Side-chain replacements in a minibinder against an Escherichia coli WYL domain-containing protein

The target is a WYL domain-containing protein from Escherichia coli.

Target sequence: GIARILPLRNGRLITCLTDNQEPSPCLIWLPAPNITATFPECFSQLILAIRQCIHISLMTERWYPSLEPCRLIYYSGSWYLIALQKGKLQVFPLADIKSVSLTSERFERRGHIHSLVAEERFISALPHFPFIHKLINTFNL

Starting binder sequence: SEEEEIKYIYLLFDLVKYFIKNPDLSVEERKEVLKEALEEFKKEVSSPRLIKKAERFFEKLISNSEEFKKLIKEQ

Modelled complex:
């Protein structure tokens, strides 16, 4: 099959029309998004990296030289990148991403992590992730 | 393991959501909620490192109760 990114439509879960070997790089949690693009340039790069299991470098307010991108999730009006930094879960609102670069380093997909981050419990908590990071930083955790 | 790291993140999310919904809890009430949450976390996670990490995080929240309350109000 041919891998592609389907357009976002009316709250349907976006599934890549590739073979049955890859989980979808994007999840859309209802209700449907009213905004089709937040960072058009980085969105395609992130989809590619997730599909091909390629580490990325990410600039936000700070530099992340190597992240294992897991999924893009749309929830409550915002897009989020879910990634691992040396095995630790990180969540990045796409609005905070200034640039993305693909590296030459590959990783093995973590199916259990993919399942966990697709759960409603995790997805519904995404808007609180910046606050969680703030607590961690404030209290030196 | 990565799975236990996710469970740690769930612990933090559950607590933050609860405290945002209950901003008027006393220090003693917050302490009790944290104690109960830690006991449930220990049932699901065996990593001594993560348990200690959770204990230190909770201790800091209690010790910095006013700063924590301010951060909750800003949400």
């Amino acid at each position: 099959g041919i891998a592609r990114i389907l357009p976002l439509r009316n709250g349907r879960l976006i599934t890549c029309l590739t073979d049955n070997q890859e989980p979808s790089p994007c999840l859309i949690w209802l209700p449907a998004p009213n905004i089709t693009a937040t960072f058009p340039e980085c969105f395609s790069q992130l989809i590619l990296a997730i599909r091909q299991c390629i580490h990325i470098s990410l600039m936000t307010e700070r530099w992340y030289p190597s992240l294992e991108p897991c999924r893009l999730i749309y929830y409550s009006g915002s897009w989020y990148l879910i990634a691992l930094q040396k095995g630790k879960l990180q969540v990045f609102p796409l609005a905070d991403i200034k640039s993305v670069s693909l590296t030459s380093e590959r990783f093995e997909r973590r199916g259990h992590i993919h399942s966990l981050v697709a759960e409603e419990r995790f997805i519904s908590a995404l808007p609180h992730f910046p606050f969680i990071h703030k607590l961690i930083n404030t209290f030196n955790l | 393991s990565e799975e236990e790291e996710i469970k740690y993140i769930y612990l933090l999310f559950d607590l933050v959501k609860y405290f945002i919904k209950n901003p008027d809890l006393s220090v003693e009430e917050r302490k009790e909620v944290l104690k109960e949450a830690l006991e449930e976390f220990k049932k699901e996670v065996s990593s001594p490192r993560l348990i200690k990490k959770a204990e230190r995080f909770f201790e800091k929240l209690i010790s910095n109760s006013e700063e924590f309350k301010k951060l909750i109000k800003e949400q």

All structures and binding outcomes here are computed predictions, not measurements.

Note on E5K: predicted binding stays about level. In the binder's first helix, Glu5 only grazes target Gly87 and Lys88, and Lys5 finds no lasting partner. Binder Phe68 gains contact with target Phe139, while binder Leu12 and Phe57 lose target Ile132 and Leu135, respectively. Position 5 seems too peripheral for a charge reversal to matter. The starting design remains the baseline, the best so far, on which each new design is built and against which it is judged.

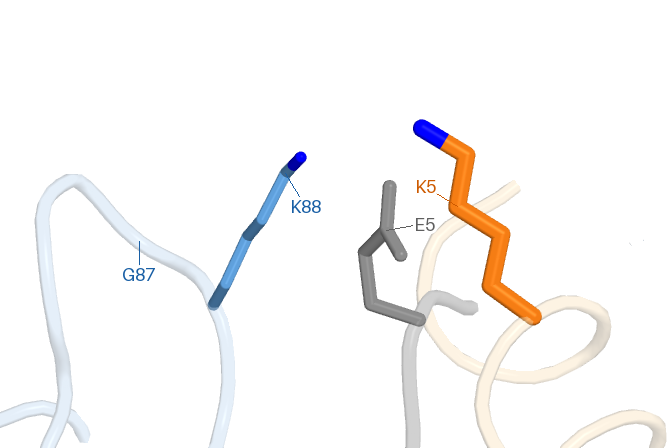
E5K beside target Gly87 and Lys88, with the old side chain in gray, the new one in orange and target residues in blue. Here and below, any dashes link polar atoms that lie close in one sampled model; only those that persist from model to model count as bonds in the text.

From what the model says, K60R with F68Y likely diminishes binding. In the baseline, binder Lys60 hydrogen bonds to the backbone of target Phe139 and lies against that residue and Leu141, while binder Phe68 rests on target Leu135. The variant cannot be placed reliably, so its contacts are unknown. Tyrosine's hydroxyl may be costly in a nonpolar spot, but this design does not separate the two replacements. Neither is kept.

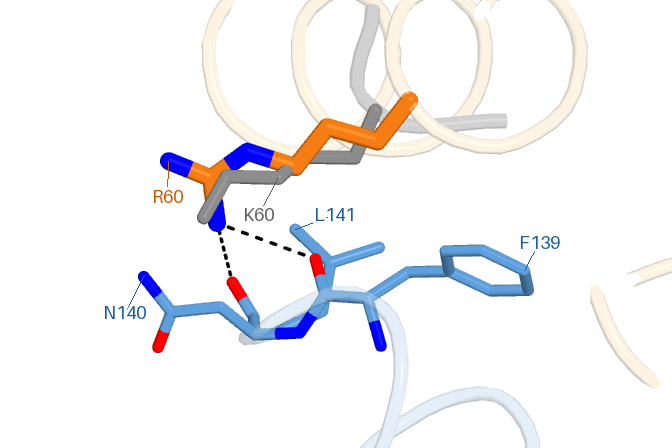
K60R with target Phe139, Asn140 and Leu141.

The short version for I9M with L61E: predicted binding is far worse. Binder Ile9 sits against target Leu89 and Phe129, and binder Leu61 against target Phe139. The new sequence yields no dependable complex. Methionine is still hydrophobic, so the likelier culprit is the glutamate, which would put a charge beside an aromatic ring. Both are dropped.

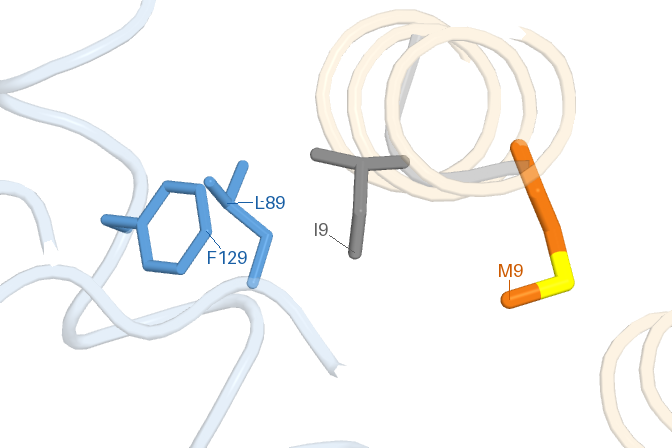
I9M laid onto the earlier design's pose, near target Leu89 and Phe129.

Note on K60R with L61V: modelled binding stays roughly where it is. Binder Arg60 still touches target Phe139 but gives up the backbone hydrogen bond and target Leu141, and the shorter Val61 hardly reaches Phe139. This patch apparently tolerates some loosening. Since Arg60 is acceptable here, suspicion for the earlier loss shifts toward F68Y. The baseline is unchanged.

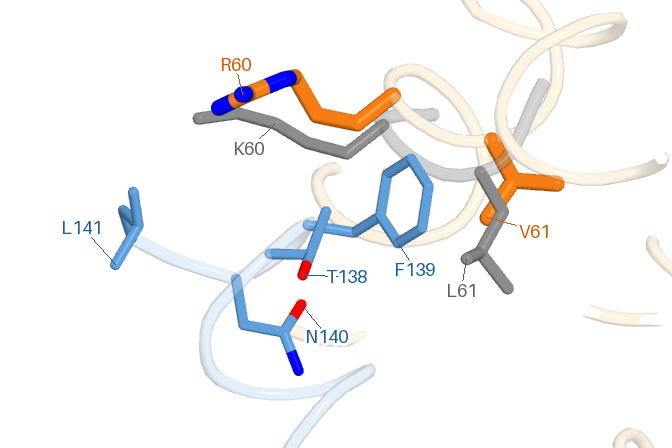
K60R and L61V beside target Thr138, Phe139, Asn140 and Leu141.

According to the model, I6K with I20L likely enhances binding. Binder Ile6 lies among target Leu89, Ile113 and Leu116. Lys6 keeps the Leu116 contact and adds a salt bridge to target Glu119, a double role that suits a long carbon chain with a charged tip. Binder Ile20 only brushes target His128, whereas Leu20, branched farther from the backbone, settles against both His128 and Phe131. Elsewhere, binder Glu2 loses its salt bridge to target Arg110. Either replacement could account for the gain, and both enter the new baseline.

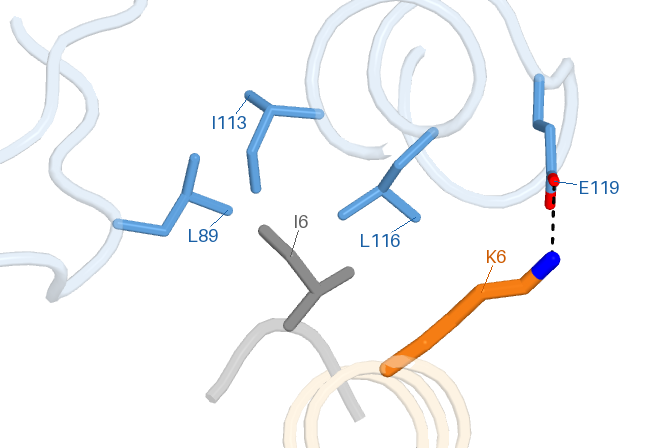
I6K among target Leu89, Ile113, Leu116 and Glu119.

In short, L61A with E67R is expected to bind far worse. Binder Leu61 and Glu67 both lean on target Phe139, and once they are replaced the model finds no convincing arrangement. Alanine may remove too much nonpolar surface where valine leaves enough, though the charge reversal at position 67 could also contribute. The pair is discarded.

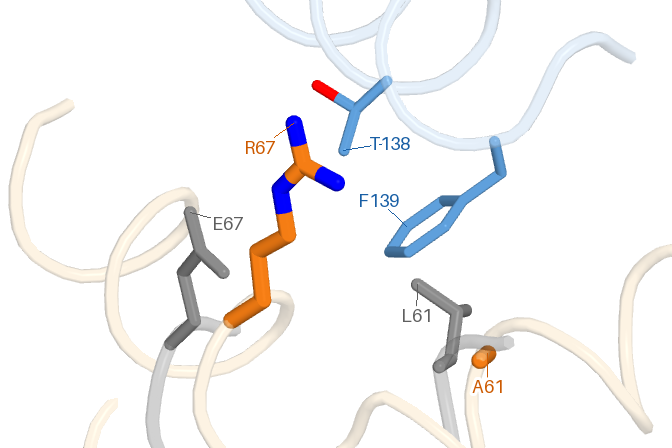
E67R and L61A near target Thr138 and Phe139.

Note on P48K: computed binding stays about the same. Neither proline nor lysine at this position in the binder's third helix keeps in contact with the target, which fits the lack of effect. The baseline retains Pro48.

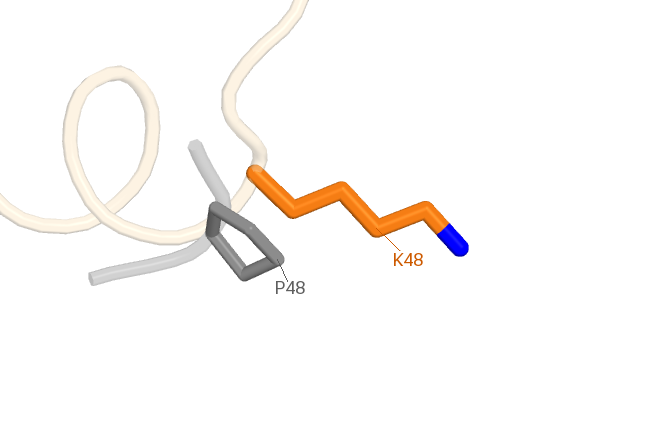
P48K, with no target residue near enough to be drawn.

From what the model says, combining E2Q, K6F and K60F likely diminishes binding sharply. In the baseline, binder Glu2 touches target His112, and Lys6 meets target Leu116 and Glu119. Binder Lys60 hydrogen bonds to the backbone of target Phe139 and Asn140. No reliable complex emerges, but phenylalanine can form neither the salt bridge nor those hydrogen bonds, so losing the two lysines is a plausible cause. None of the three is carried forward.

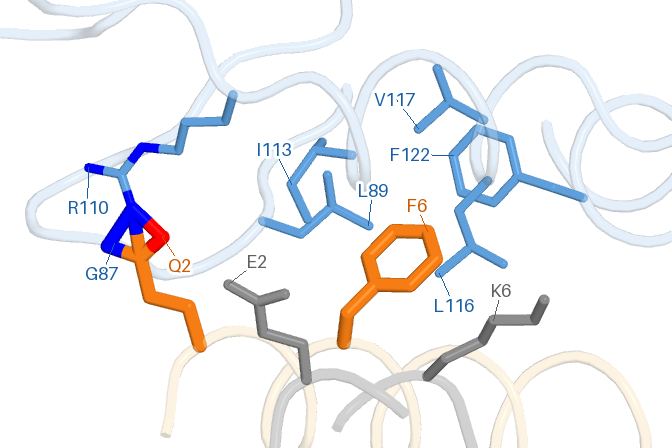
K6F and E2Q with target residues including Leu89, Arg110, Ile113 and Leu116.

The short version for Q75E: likely no change in predicted binding. The binder's C-terminal residue lies against target Phe131 as either glutamine or glutamate. The two are nearly the same shape, and the added charge seems unimportant here. Gln75 stays.

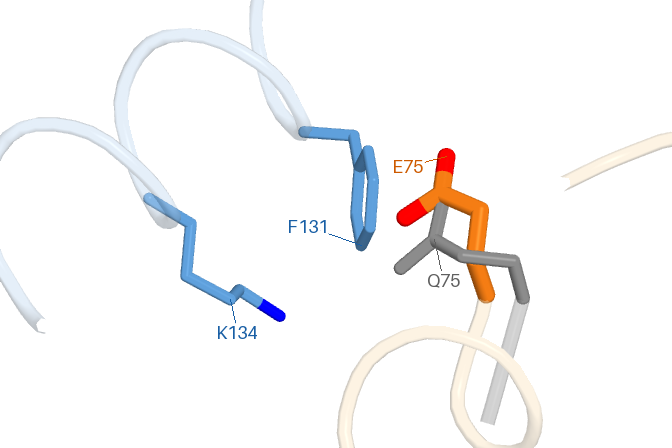
Q75E next to target Phe131 and Lys134.

Note on E2D: binding is predicted to hold about steady. Binder Asp2 is shorter than Glu2 but preserves both the negative charge and the contact with target His112, so the interface changes little. The baseline keeps Glu2.

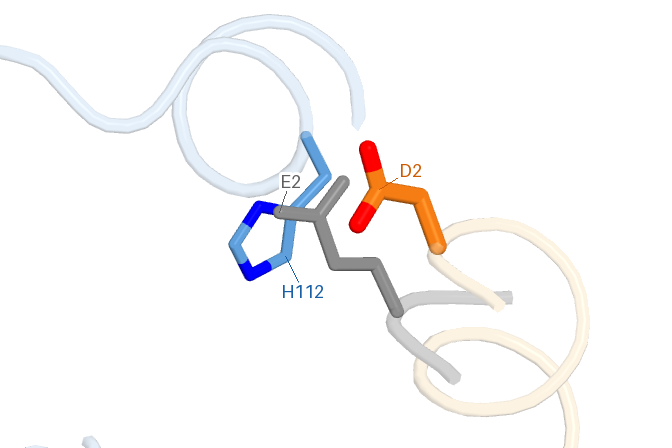
E2D beside target His112.

By the model's account, L20N, L71R and Q75I together likely weaken binding greatly. All three original binder residues touch target Phe131. Leu20 also meets target His128, and Leu71 spans target Lys134, Thr138 and Phe139. The variant has no trustworthy placement to inspect. Trading two leucines for polar or charged side chains probably spoils the hydrophobic cover over these rings, although no single replacement can be blamed. The design is set aside.

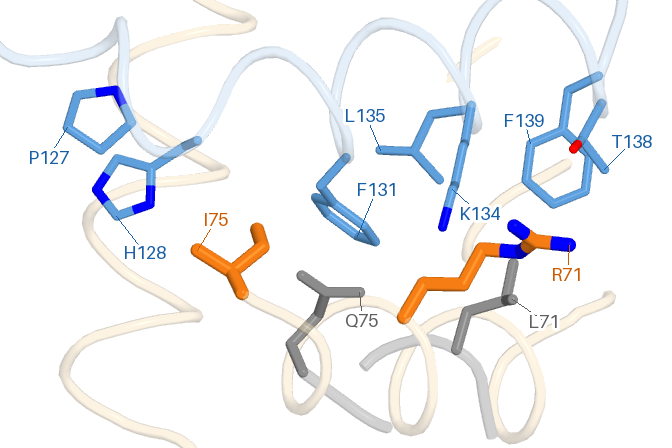
L71R and Q75I with target residues including Phe131, Lys134, Thr138 and Phe139.

The short version for E2K, D14G and L61R: likely much worse binding in the model. Binder Glu2 touches target His112, Asp14 pairs with target Arg121, and Leu61 rests on target Phe139. How the variant would sit is unresolved. Glycine cannot make the salt bridge and tends to destabilize helices, while arginine again brings a charge to position 61, so several causes are possible. The baseline stands.

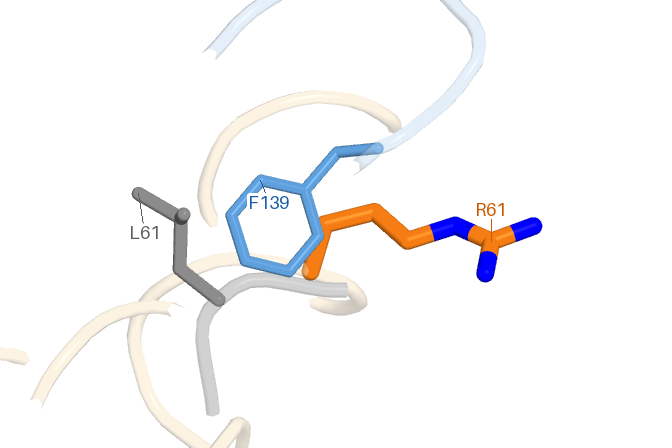
L61R beside target Phe139.

Note on L20F: predicted binding goes down. Binder Phe20 contacts target His128 and Phe131 just as Leu20 does. Farther off, binder Ile72 gains target Phe131 and binder Lys60 loses target Leu141. These contacts do not clearly explain the drop, though a rigid ring may fit less comfortably than leucine. Leu20 is retained.

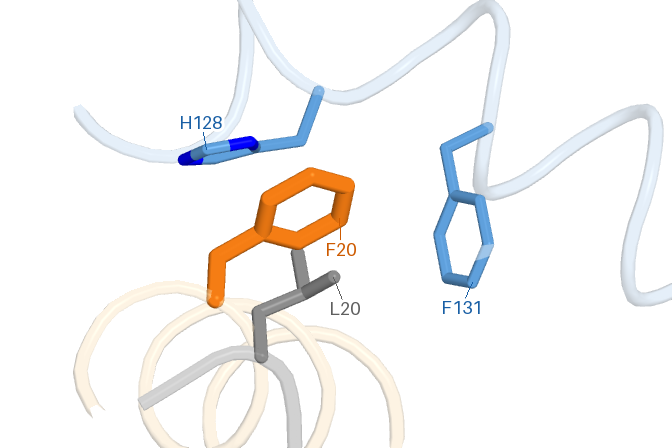
L20F with target His128 and Phe131.

From what the model says, Y10E with F57W likely reduces binding. Binder Tyr10 lies across target Leu116, Arg121 and Phe122 and hydrogen bonds to target Glu119. Glu10 gains a salt bridge to Arg121, but it leaves the two hydrophobic residues and brings its negative charge close to Glu119. Binder Trp57 touches target Leu141, as Phe57 does. The contacts point to position 10, where the new ion pair may not repay the lost packing and added repulsion, but tryptophan cannot be cleared. Neither is adopted.

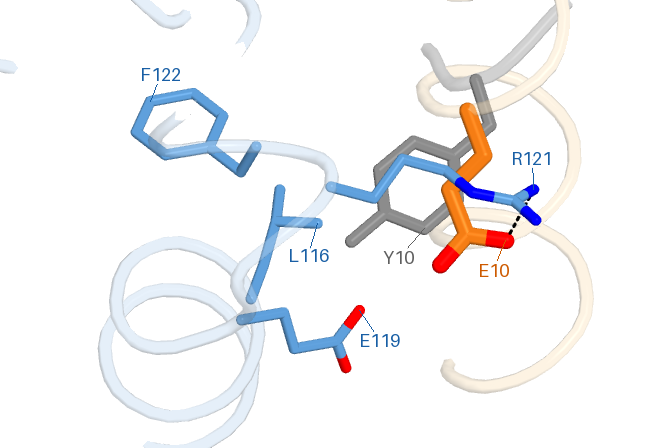
Y10E among target Leu116, Glu119, Arg121 and Phe122.

In brief, D14W with L20F is predicted to bind far worse. Tryptophan cannot reproduce the salt bridge from binder Asp14 to target Arg121, and the model settles on no credible complex. L20F alone causes a smaller drop, which suggests that D14W adds harm through lost charge, extra bulk or both. The baseline takes neither.

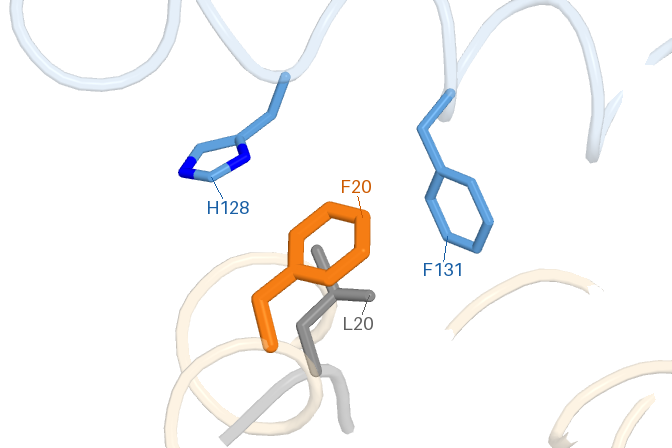
L20F near target His128 and Phe131.

Note on F68A: computed binding goes down steeply. Phe68, in the binder's fourth helix, presses against target Leu135 and Phe139, and the alanine variant cannot be positioned with any certainty. As this is the only replacement, the loss belongs to position 68. Removing the ring probably leaves a gap at the interface and may also loosen the binder's own fold. Phe68 stays.

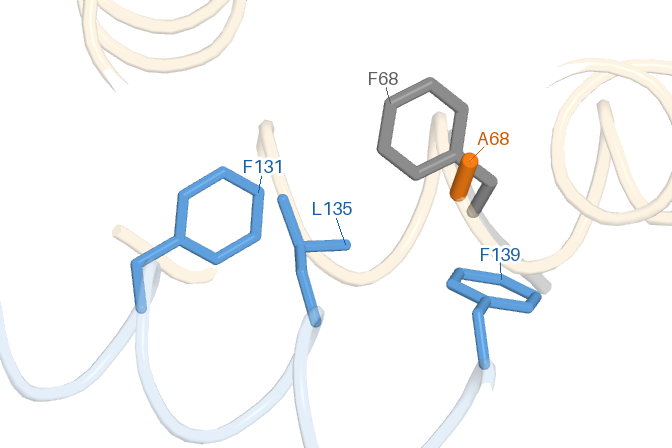
F68A with target Phe131, Leu135 and Phe139.

The model indicates that Y10L likely enhances binding. Binder Leu10 gives up tyrosine's hydrogen bond to target Glu119 but lies against that residue while keeping target Leu116, Arg121 and Phe122. Nearby, binder Lys6 gains a hydrogen bond to target Ser115. Binder Lys17 moves from target His128 to Ala125 and hydrogen bonds to the backbone of target Arg121. Nonpolar packing seems to matter more than a polar bond at position 10, and the smaller side chain may let the helix seat better. This design becomes the baseline.

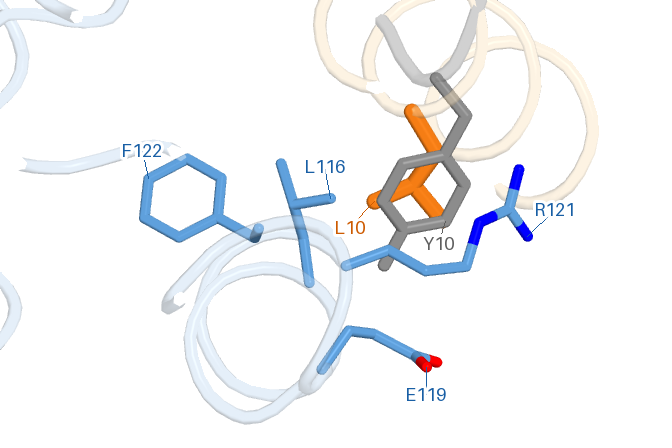
Y10L among target Leu116, Glu119, Arg121 and Phe122.

The short version for L12I, F13I and V16A: predicted binding is better. Binder Leu12 skims target Ile132, and Ile12 extends that faint contact to target Ile136 and Leu141. Binder Ile13 keeps target Phe122 and Phe129 but loses the contacts Phe13 makes with Ala125 and Ile132. Binder Ala16 touches target Phe131 and Ile132, as valine does. Elsewhere, binder Ile72 gains target Phe131, binder Leu10 loses target Phe122, and the hydrogen bonds from binder Glu2 to target His112 and binder Lys17 to target Arg121 disappear. The contacts do not readily explain the gain. Smaller side chains at 13 and 16 may ease the fit, but the credit goes to the group, and all three are kept.

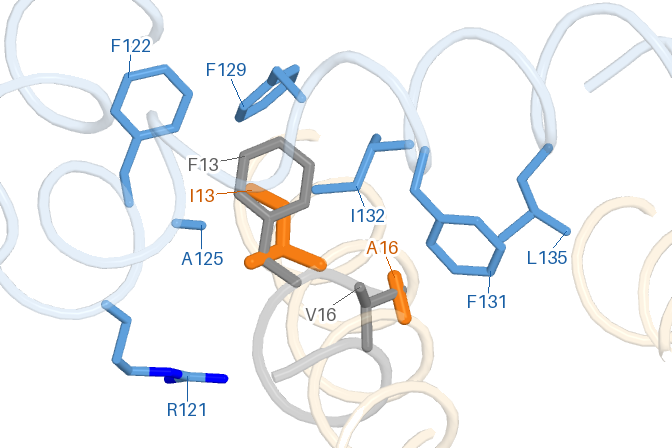
F13I and V16A with target residues including Phe122, Phe129, Phe131 and Ile132.

The best design overall carries I6K, Y10L, L12I, F13I, V16A and I20L. It is predicted to bind far better than the starting design, and its interface is modelled with confidence.

Final binder sequence: SEEEEKKYILLIIDLAKYFLKNPDLSVEERKEVLKEALEEFKKEVSSPRLIKKAERFFEKLISNSEEFKKLIKEQ

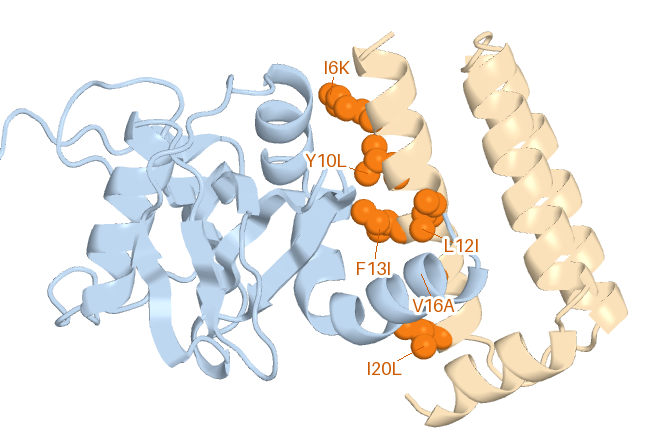
The whole final complex, with the target in pale blue, the binder in pale orange and side chains that differ from the start as orange spheres.

Against this target, the predictions favor a first binder helix with small to medium aliphatic side chains. Ile9 and Leu10 cover target Leu116, Ile13 meets target Phe122 and Phe129, Ala16 meets target Phe131 and Ile132, and Leu20 meets target His128 and Phe131. Complementary charges accompany this strip, with binder Lys6 paired to target Glu119 and binder Asp14 to target Arg121.

They also favor hydrophobic cover around target Leu135 and Phe139. Binder Phe68 has the most direct support, while combined replacements suggest keeping leucine at 71 and leucine or valine at 61. Binder positions 2, 5, 48 and 75 each tolerate the single replacement tried. The predictions argue against alanine at 68 and phenylalanine at 20. Less certainly, because those replacements come in groups, they discourage tyrosine at 68, a charge at 10, 61 or 71, and giving up the salt bridges at 6 and 14.